# Sequence changes in a minibinder against a Chromatiaceae cupin protein

The target was a cupin type-2 domain-containing protein from Chromatiaceae.

Target sequence (possibly a single domain): MARYAAQADQLVAGRKSMGGCILSPLAGEAGIGALVYPDFPFHTYSISNATWYQFMQIEHWHSERDGLLCEAAMRRKLEHRGYAVSRYDYAPGTFFPEHDHAVDKIDGLLSGRLRITMSGQEAVLEPGDMILVPKHVTHTTEVVGEETAVSLDAVRIR

Starting binder sequence: MKKFKFDPNAEREGNARVKTLEAAENLKRQLEAGANNKRKAEIVPEEEDGKKVYYVYMLLPAQ

Computed backbone of the complex, before any changes:
Amino acid sequence: MARYAAQADQLVAGRKSMGGCILSPLAGEAGIGALVYPDFPFHTYSISNATWYQFMQIEHWHSERDGLLCEAAMRRKLEHRGYAVSRYDYAPGTFFPEHDHAVDKIDGLLSGRLRITMSGQEAVLEPGDMILVPKHVTHTTEVVGEETAVSLDAVRIR
Amino acid sequence: MKKFKFDPNAEREGNARVKTLEAAENLKRQLEAGANNKRKAEIVPEEEDGKKVYYVYMLLPAQ
């Protein structure tokens, strides 16, 4: 997660319920993207099911359930859900400006880290994360960190 | 409807839509680089509600 981290711990990382320290309402806490990120615990990344329902829908890979993380396993999971999958390898610093798609997509990450902004929220995906990008929703994507982001781009074909 | 269809020679992969040609060219470059320059993307201008928009499609590997 994100940043809110942004603060520190945004969304995607360790926001674990965020104990009380970050759970305080954003009101006035703010910093820069505080209203976007560390505002509320449920912004922080992703560990809470409530966060899934309210903002961005990010699924995490669980080896016990899904097997060892690898391209073939993630591709199979996405294809079973009715998506066509293509692999892309994006260099550090790659940035996709605001855009949308006419179909539902899932971005699944196999390695590296991707920052995605959508609907006023921001999340940083880590390996094993898959984010639903609903059709017609404007978003940006950026490779952060120093590793190539290996991403599976899943397009719904139903 | 046709705004979302592939050309017969284009892959059925996602059709990114942007509002400026500059953004479309950026997406094209980065998508092609992400495919290790083994695939090409195509920019298709369209008009929606009197305003230009640009779709970027990845093509099938032709070579």
């Amino acid at each position: 997660m994100a940043r809110y981290a942004a603060q520190a711990d945004q969304l995607v990382a360790g926001r674990k319920s965020m104990g009380g320290c970050i759970l305080s309402p954003l009101a006035g806490e703010a910093g820069i993207g505080a209203l976007v990120y560390p505002d509320f615990p449920f912004h922080t990344y992703s560990i809470s099911n409530a966060t899934w329902y309210q903002f961005m829908q990010i699924e995490h890979w669980h080896s016990e359930r899904d097997g060892l993380l690898c391209e073939a396993a993630m591709r199979r999971k996405l294809e079973h859900r009715g998506y066509a999958v293509s692999r892309y390898d994006y260099a550090p610093g790659t940035f996709f400006p605001e855009h949308d798609h006419a179909v539902d997509k899932i971005d699944g990450l196999l390695s590296g880290r991707l920052r995605i902004t959508m609907s006023g929220q921001e999340a940083v995906l880590e390996p094993g994360d898959m984010i639903l990008v609903p059709k017609h929703v404007t978003h940006t994507t950026e490779v952060v960190g120093e590793e190539t982001a290996v991403s599976l781009d899943a397009v719904r074909i139903r | 409807m046709k705004k979302f269809k592939f050309d017969p020679n284009a892959e059925r992969e996602g059709n990114a839509r942007v509002k400026t040609l500059e953004a479309a060219e950026n997406l094209k470059r980065q998508l092609e680089a992400g495919a290790n320059n083994k695939r090409k993307a195509e920019i298709v201008p369209e008009e929606e509600d009197g305003k230009k928009v640009y779709y970027v499609y990845m093509l099938l590997p032709a070579q």

All structures and effects described here were predicted computationally, and none was measured in an experiment.

(1) Binder asparagine 15 in strand 2 was changed to arginine and, in helix 2, asparagine 26 to methionine, alanine 33 to tyrosine and glycine 34 to asparagine. The variant was predicted to impair binding severely relative to the starting sequence, which remained the parent. Originally, Asn26 lay against target Pro97, and Gly34 shared a backbone hydrogen bond with target Asp89. The variant could not be placed reliably on the target, and no single change could be blamed.

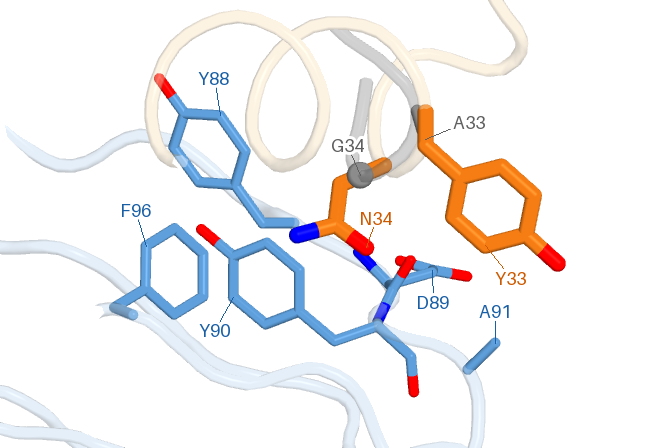
Glycine 34 to asparagine and alanine 33 to tyrosine, overlaid on the parent pose, with old side chains gray, new ones orange, and target residues including Tyr88, Asp89 and Tyr90 blue. In every panel, a dashed line is a polar contact in that particular model; the text follows the consensus of the predictions, so the two can differ.

(2) Glutamate 13 to arginine, in a binder loop, was combined with glycine 34 to serine and, in strand 4, leucine 60 to proline. The predicted effect was strongly negative, and the parent sequence was kept. Glu13 had hydrogen-bonded to target Ser86, whereas Leu60 had no persistent contact. No dependable binding mode emerged. Proline lacks the amide hydrogen used in strand pairing, so damage to the fold may have contributed.

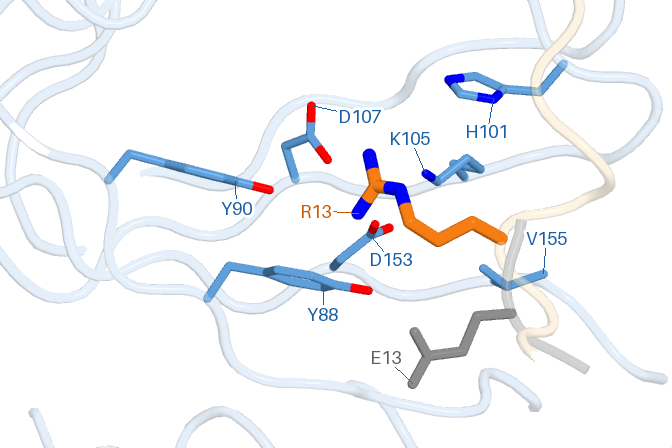
Glutamate 13 to arginine, overlaid on the parent pose near target His101, Lys105 and Val155.

(3) In helix 2, binder leucine 27 was changed to methionine. This was predicted to improve binding, and the variant became the parent sequence. Leucine had rested against target Phe96; methionine kept that contact and also reached target His99. Its longer, flexible, nonpolar side chain probably fitted the surface formed by the two rings better than branched leucine did.

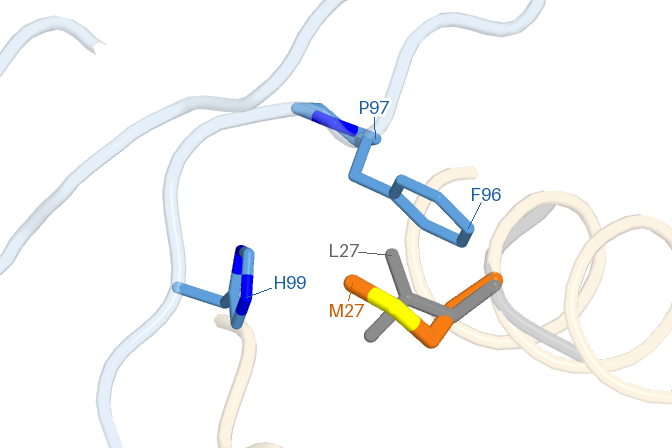
Leucine 27 to methionine, with target Phe96, Pro97 and His99.

(4) Binder glutamate 13 was changed to glutamine, methionine 27 to lysine and alanine 35, also in helix 2, to glutamate. Together they were expected to hurt greatly and were dropped. Met27 had covered target Phe96 and His99, and Ala35 had sat against target Tyr88. The variant gave no trustworthy complex to inspect, but burying charges against aromatic rings was a plausible cost.

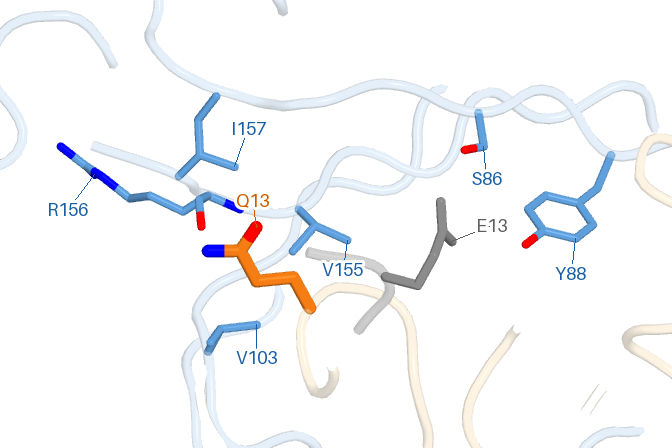
Glutamate 13 to glutamine, overlaid on the parent pose near target Ser86, Val103 and Val155.

(5) This variant changed binder glycine 14 to proline in a loop, arginine 17 to lysine in strand 2 and methionine 58 to glutamate in strand 4. It was predicted to destabilize the complex markedly and was not retained. Lys17 preserved the salt bridge, packing and backbone hydrogen bond with target Asp100, while Pro14 lost the faint contacts of glycine. Glu58 hydrogen-bonded to target Tyr88, against which methionine had packed. That loss of nonpolar cover may have outweighed new contacts from binder Glu13 to target Val103 and from binder Arg39 to the target Arg87 backbone, although it was not tested alone.

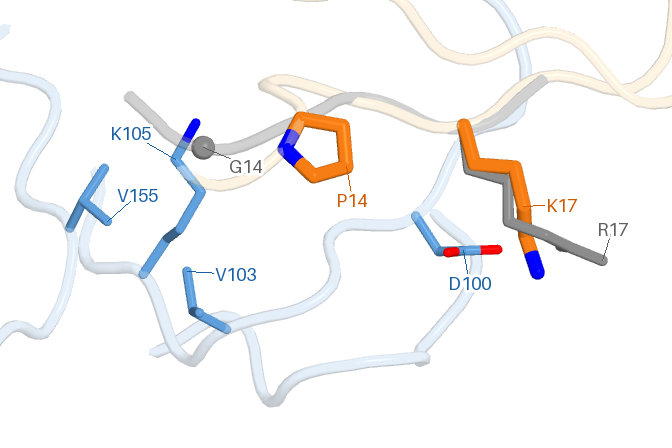
Arginine 17 to lysine and glycine 14 to proline, with target Asp100, Val103 and Lys105.

(6) Binder arginine 12 was changed to lysine in helix 1, asparagine 15 to alanine in strand 2 and lysine 52 to glutamate in strand 4. The set was expected to enhance affinity and entered the parent sequence. Ala15 kept the backbone hydrogen bond that Asn15 had made to target His101, and binder Gly14 gained one to the same residue. Neither Lys12 nor Glu52 engaged the target consistently. The nearby backbone may have settled more favorably, but the responsible change was not isolated.

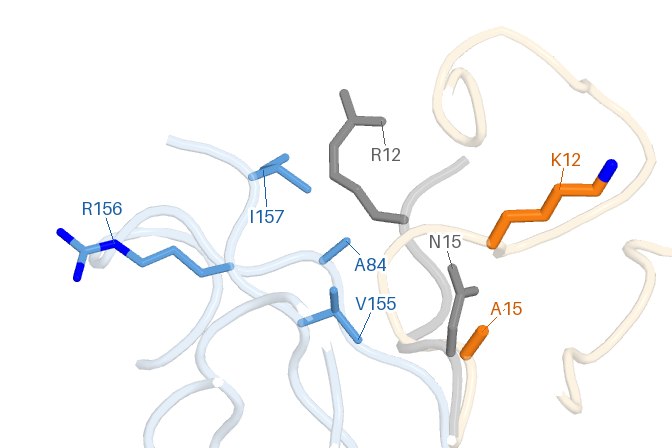
Asparagine 15 to alanine and arginine 12 to lysine, with target Ala84, Val155, Arg156 and Ile157.

(7) Binder glutamate 13 was changed to asparagine. The predicted effect was neutral, and the parent sequence stood. Both side chains only grazed target Val103 and Val155, suggesting that the charge mattered little in this setting.

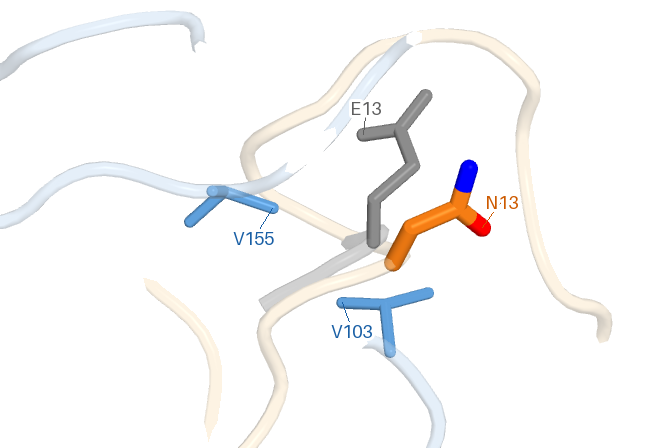
Glutamate 13 to asparagine, with target Val103 and Val155.

(8) The binder changes were glutamate 13 to isoleucine, alanine 15 to isoleucine, methionine 27 to leucine and, in a loop, arginine 39 to asparagine. They were expected to reduce affinity sharply and were discarded. The binder shifted on the target: Leu27 met Tyr90, whereas methionine had covered Phe96, Pro97 and His99, and Ile15 now lay against Phe96. Binder positions 14 and 15 lost their backbone hydrogen bonds to target His101. The altered hydrophobic pattern may have favored a different, poorer docking arrangement.

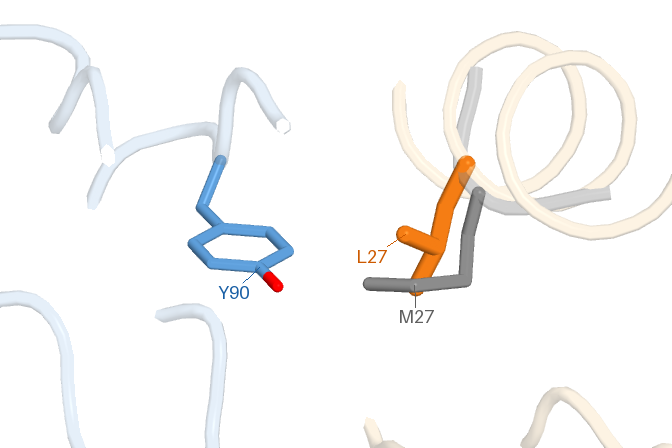
Methionine 27 to leucine near target Tyr90, with the parent binder overlaid on the variant pose.

(9) Binder alanine 15 to tyrosine and valine 18 to histidine, in strand 2, accompanied leucine 31 to valine and glycine 34 to lysine, in helix 2. The predicted effect was strongly negative, so none was kept. In the parent, Val18 contacted target His99, Leu31 lay against target Tyr88 and Phe96, and Gly34 bonded to the target Asp89 backbone. The variant's placement was too uncertain to interpret, although crowding at position 34 and reduced packing at 31 were possible causes.

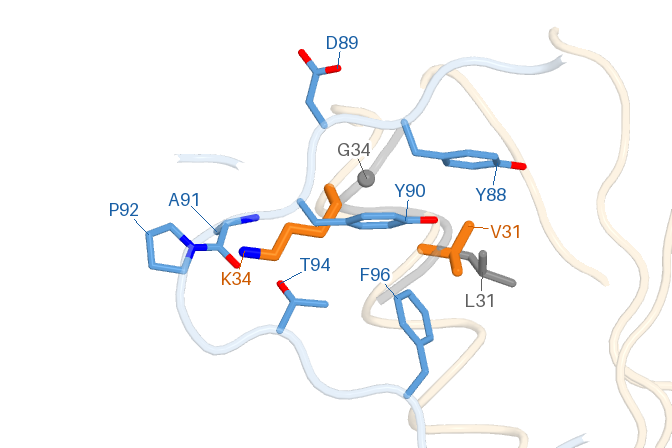
Glycine 34 to lysine and leucine 31 to valine, overlaid on the parent pose near target Tyr88, Asp89, Tyr90 and Phe96.

(10) Binder proline 8 was changed to aspartate in helix 1, lysine 51 to glutamate in strand 4 and the terminal glutamine 63 to alanine. Binding was predicted to be essentially unchanged, and the parent sequence was retained. None of these positions made lasting contact with the target before or after.

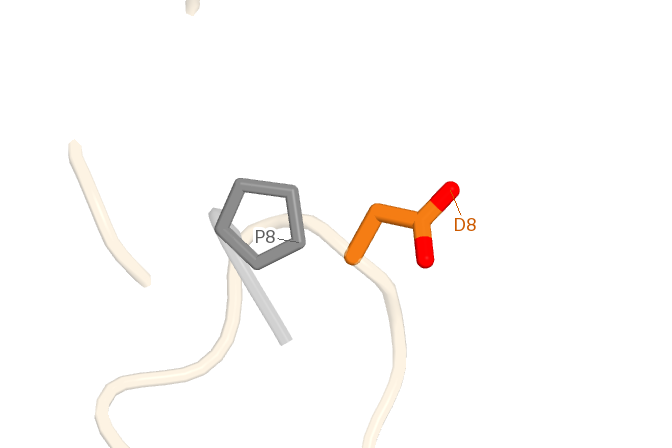
Proline 8 to aspartate, with the parent binder overlaid on the variant pose and no target residue near enough to show.

(11) In helix 1, binder alanine 10 was changed to valine. This was expected neither to help nor to hurt and was not adopted. Neither residue held a stable contact, so the extra nonpolar bulk apparently found no partner.

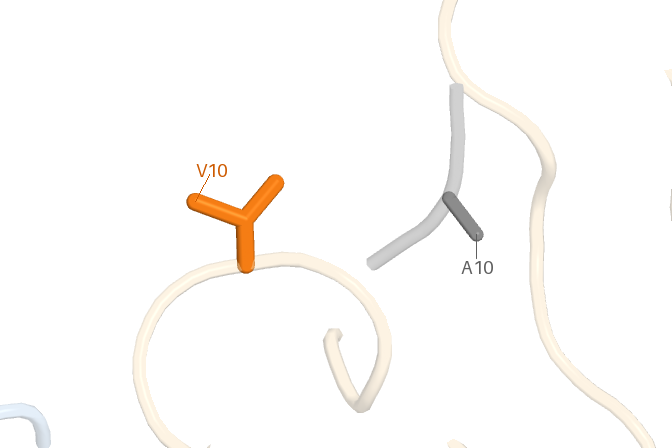
Alanine 10 to valine, with the parent binder overlaid on the variant pose and no target residue within drawing range.

(12) Three binder loop changes, glutamate 13 to asparagine, glycine 14 to proline and asparagine 36 to glutamine, were made with asparagine 26 to isoleucine. The variant was predicted to stabilize the complex and became the parent sequence. Glancing contacts became firm packing for Asn13 against target Val103 and for Ile26 against target Pro97, a nonpolar ring suited to isoleucine. Gln36, one methylene longer than asparagine, hydrogen-bonded to the target Asp89 backbone. Binder positions 14 and 15 gave up their bonds to target His101, but Ala15 gained a backbone bond to target Lys105, and binder Gln30 bonded to the target Phe95 backbone. Asn13 alone had been neutral, so the gain probably depended on the other changes or their combination.

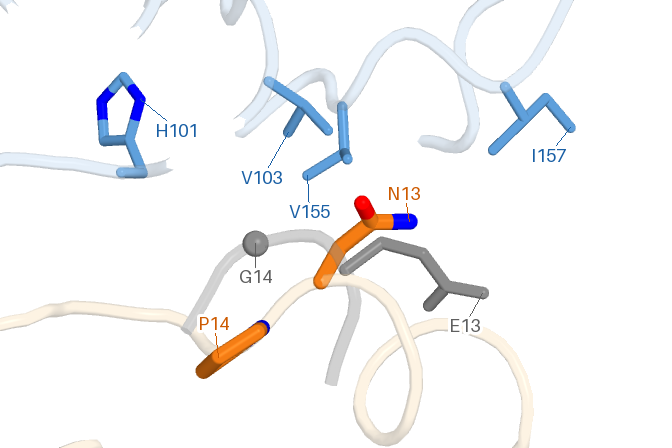
Glutamate 13 to asparagine and glycine 14 to proline, with target His101, Val103 and Val155.

(13) Binder glycine 34 was changed to serine. This was predicted to impair binding severely, and glycine was kept. Serine retained the backbone hydrogen bond with target Asp89 and added contacts with target Tyr88 and Tyr90. Elsewhere, however, binder Asn13 lost its packing against target Val103, and Gln30 its bond to target Phe95, while Ala15 switched from target Lys105 to His101. Even a small side chain at this close approach probably disturbed the seating of the binder, consistent with variants 1, 2 and 9.

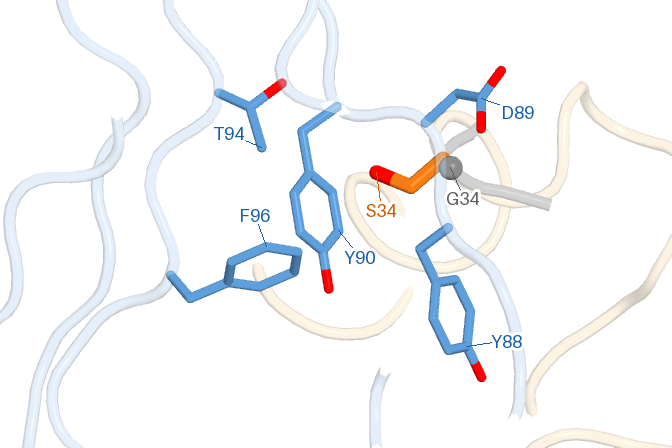
Glycine 34 to serine, with target Tyr88, Asp89 and Tyr90.

(14) Binder alanine 35 was changed to lysine. The change was expected to reduce affinity and was not carried forward. Lysine still lay against target Tyr88 and added a hydrogen bond to the target Arg87 backbone. However, binder Gln36 lost its bond to target Asp89, Asn13 lost its packing against target Val103, and Ala15 traded target Lys105 for His101. Accommodating the long, charged side chain apparently cost more than its new bond supplied.

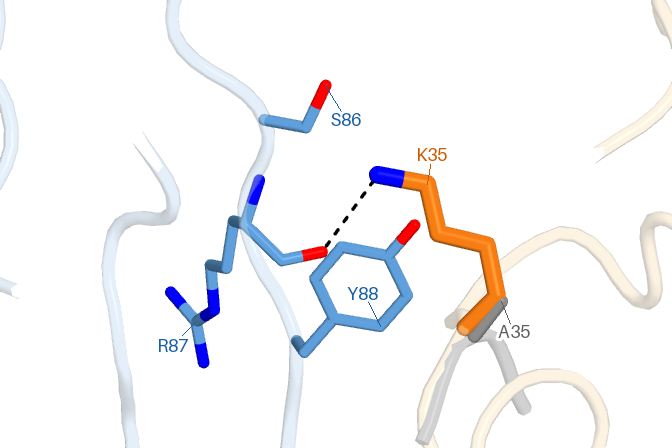
Alanine 35 to lysine, with target Ser86, Arg87 and Tyr88.

(15) In binder helix 2, alanine 23 was changed to valine, isoleucine 26 to valine and alanine 33 to serine, alongside arginine 39 to tyrosine. The predicted effect was negative, leaving the parent sequence in place. Both valines contacted target Pro97, Ser33 remained marginal, and Tyr39 found no regular partner. Binder Phe6 gained contacts with target Ala84, Val155 and Ile157, but binder Asn13, Met27 and Leu31 lost packing against target Val103, Pro97 and Tyr88, respectively. Peripheral gains seemingly did not offset a looser center.

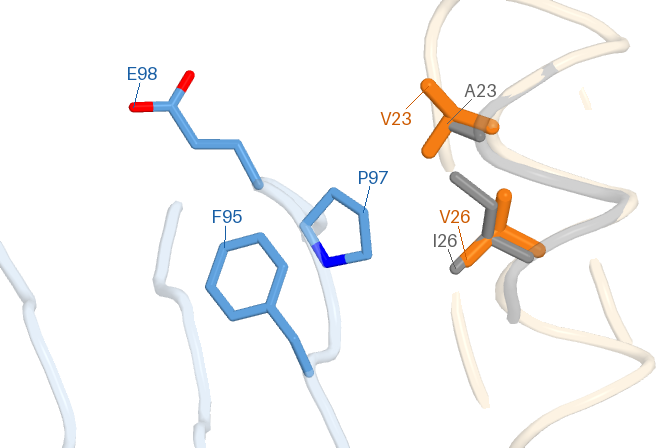
Isoleucine 26 to valine and alanine 23 to valine, with target Phe95, Pro97 and Glu98.

(16) Binder proline 14 was changed to valine, valine 18 to leucine, leucine 31 to methionine and arginine 39 to methionine. The combination was predicted to destabilize the complex and was set aside. Val14 gained packing against target Val103 and Val155, and Leu18 still met target His99. Met31 kept target Tyr88 but lost Phe96, and binder Met27 lost target Pro97. Poorer coverage of this hydrophobic patch may have been responsible, although the changes were not separated.

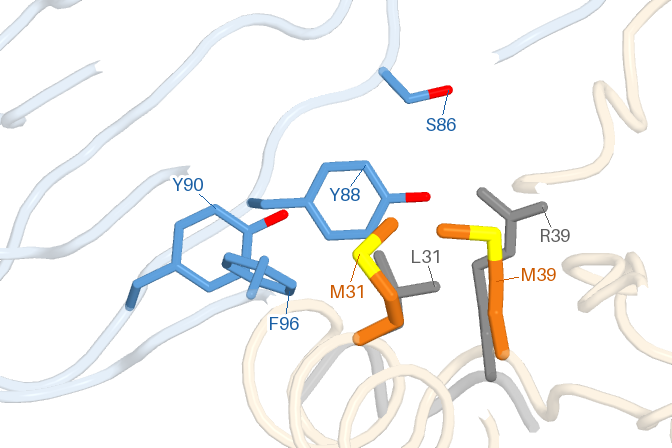
Leucine 31 to methionine and arginine 39 to methionine, with target Ser86, Tyr88, Tyr90 and Phe96.

(17) The binder received proline 8 to glutamate, isoleucine 26 to serine and, in strand 3, glutamate 42 to leucine. Affinity was expected to stay about the same, and the parent sequence was kept. Positions 8 and 42 remained outside the interface. Serine contacted target Pro97 as isoleucine had, suggesting that position 26 did not require a large hydrophobic residue.

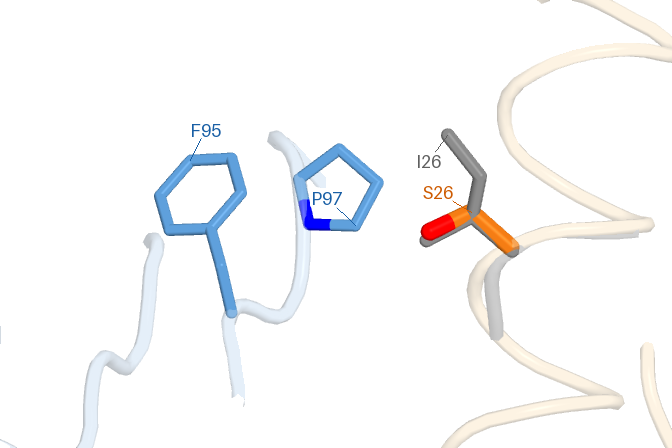
Isoleucine 26 to serine, with target Phe95 and Pro97.

(18) Binder proline 14 was changed to glycine, arginine 17 to leucine, valine 18 to tyrosine and isoleucine 26 to valine. The predicted effect was negligible, and the variant was not adopted. Leu17 kept the backbone hydrogen bond with target Asp100 but lost the salt bridge and packing. Tyr18 extended across target Pro97, Glu98 and His99, hydrogen-bonding to His99 and the Pro97 backbone, while binder Met27 lost contact with both. Binder Gly14 and Ala15 again bonded to target His101. These gains and losses may have cancelled.

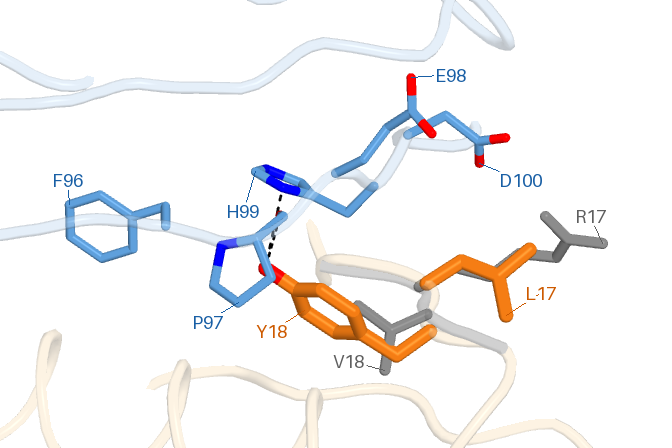
Valine 18 to tyrosine and arginine 17 to leucine, with target Pro97, Glu98, His99 and Asp100.

The best design was variant 12, which was predicted to improve binding greatly over the starting sequence and had a confidently modelled interface. It carried Met27 from variant 3; Lys12, Ala15 and Glu52 from variant 6; and its own Asn13, Pro14, Ile26 and Gln36.

Final binder sequence: MKKFKFDPNAEKNPAARVKTLEAAEIMKRQLEAGAQNKRKAEIVPEEEDGKEVYYVYMLLPAQ

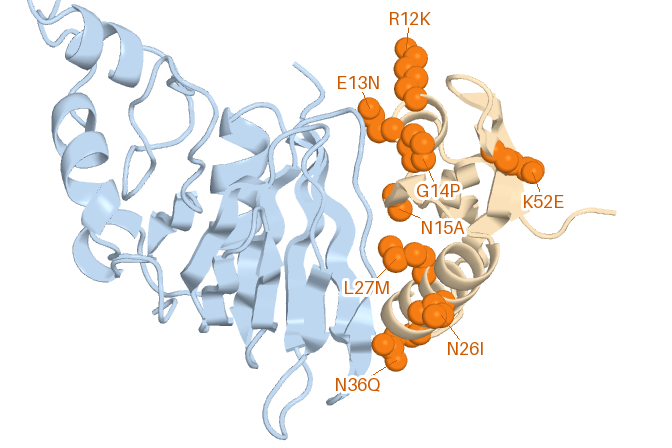
The final complex, with the target pale blue, the binder pale orange and side chains differing from the start shown as orange spheres.

Overall, the predictions favored a binder helix lying closely against target Tyr88, Phe96 and Pro97. Single changes gave the clearest preferences: methionine over leucine at binder position 27, glycine at 34 where the backbone met target Asp89, and alanine over lysine at 35. Binder Leu31 and Met58 supplied further nonpolar cover, while Gln30 and Gln36 offered polar side chains to the target backbone. On binder strand 2, Ala16 and Val18 contacted target His99, and Arg17 paired with target Asp100. That backbone bond persisted with lysine or leucine, and the salt bridge was dispensable in one combination. Binder position 13 tolerated glutamate or asparagine, and 26 isoleucine or serine. The predictions argued against adding a side chain at 34 and, less certainly because changes were combined, against charges at 27 or 58, replacing Leu31, or gaining peripheral contacts at the expense of central packing.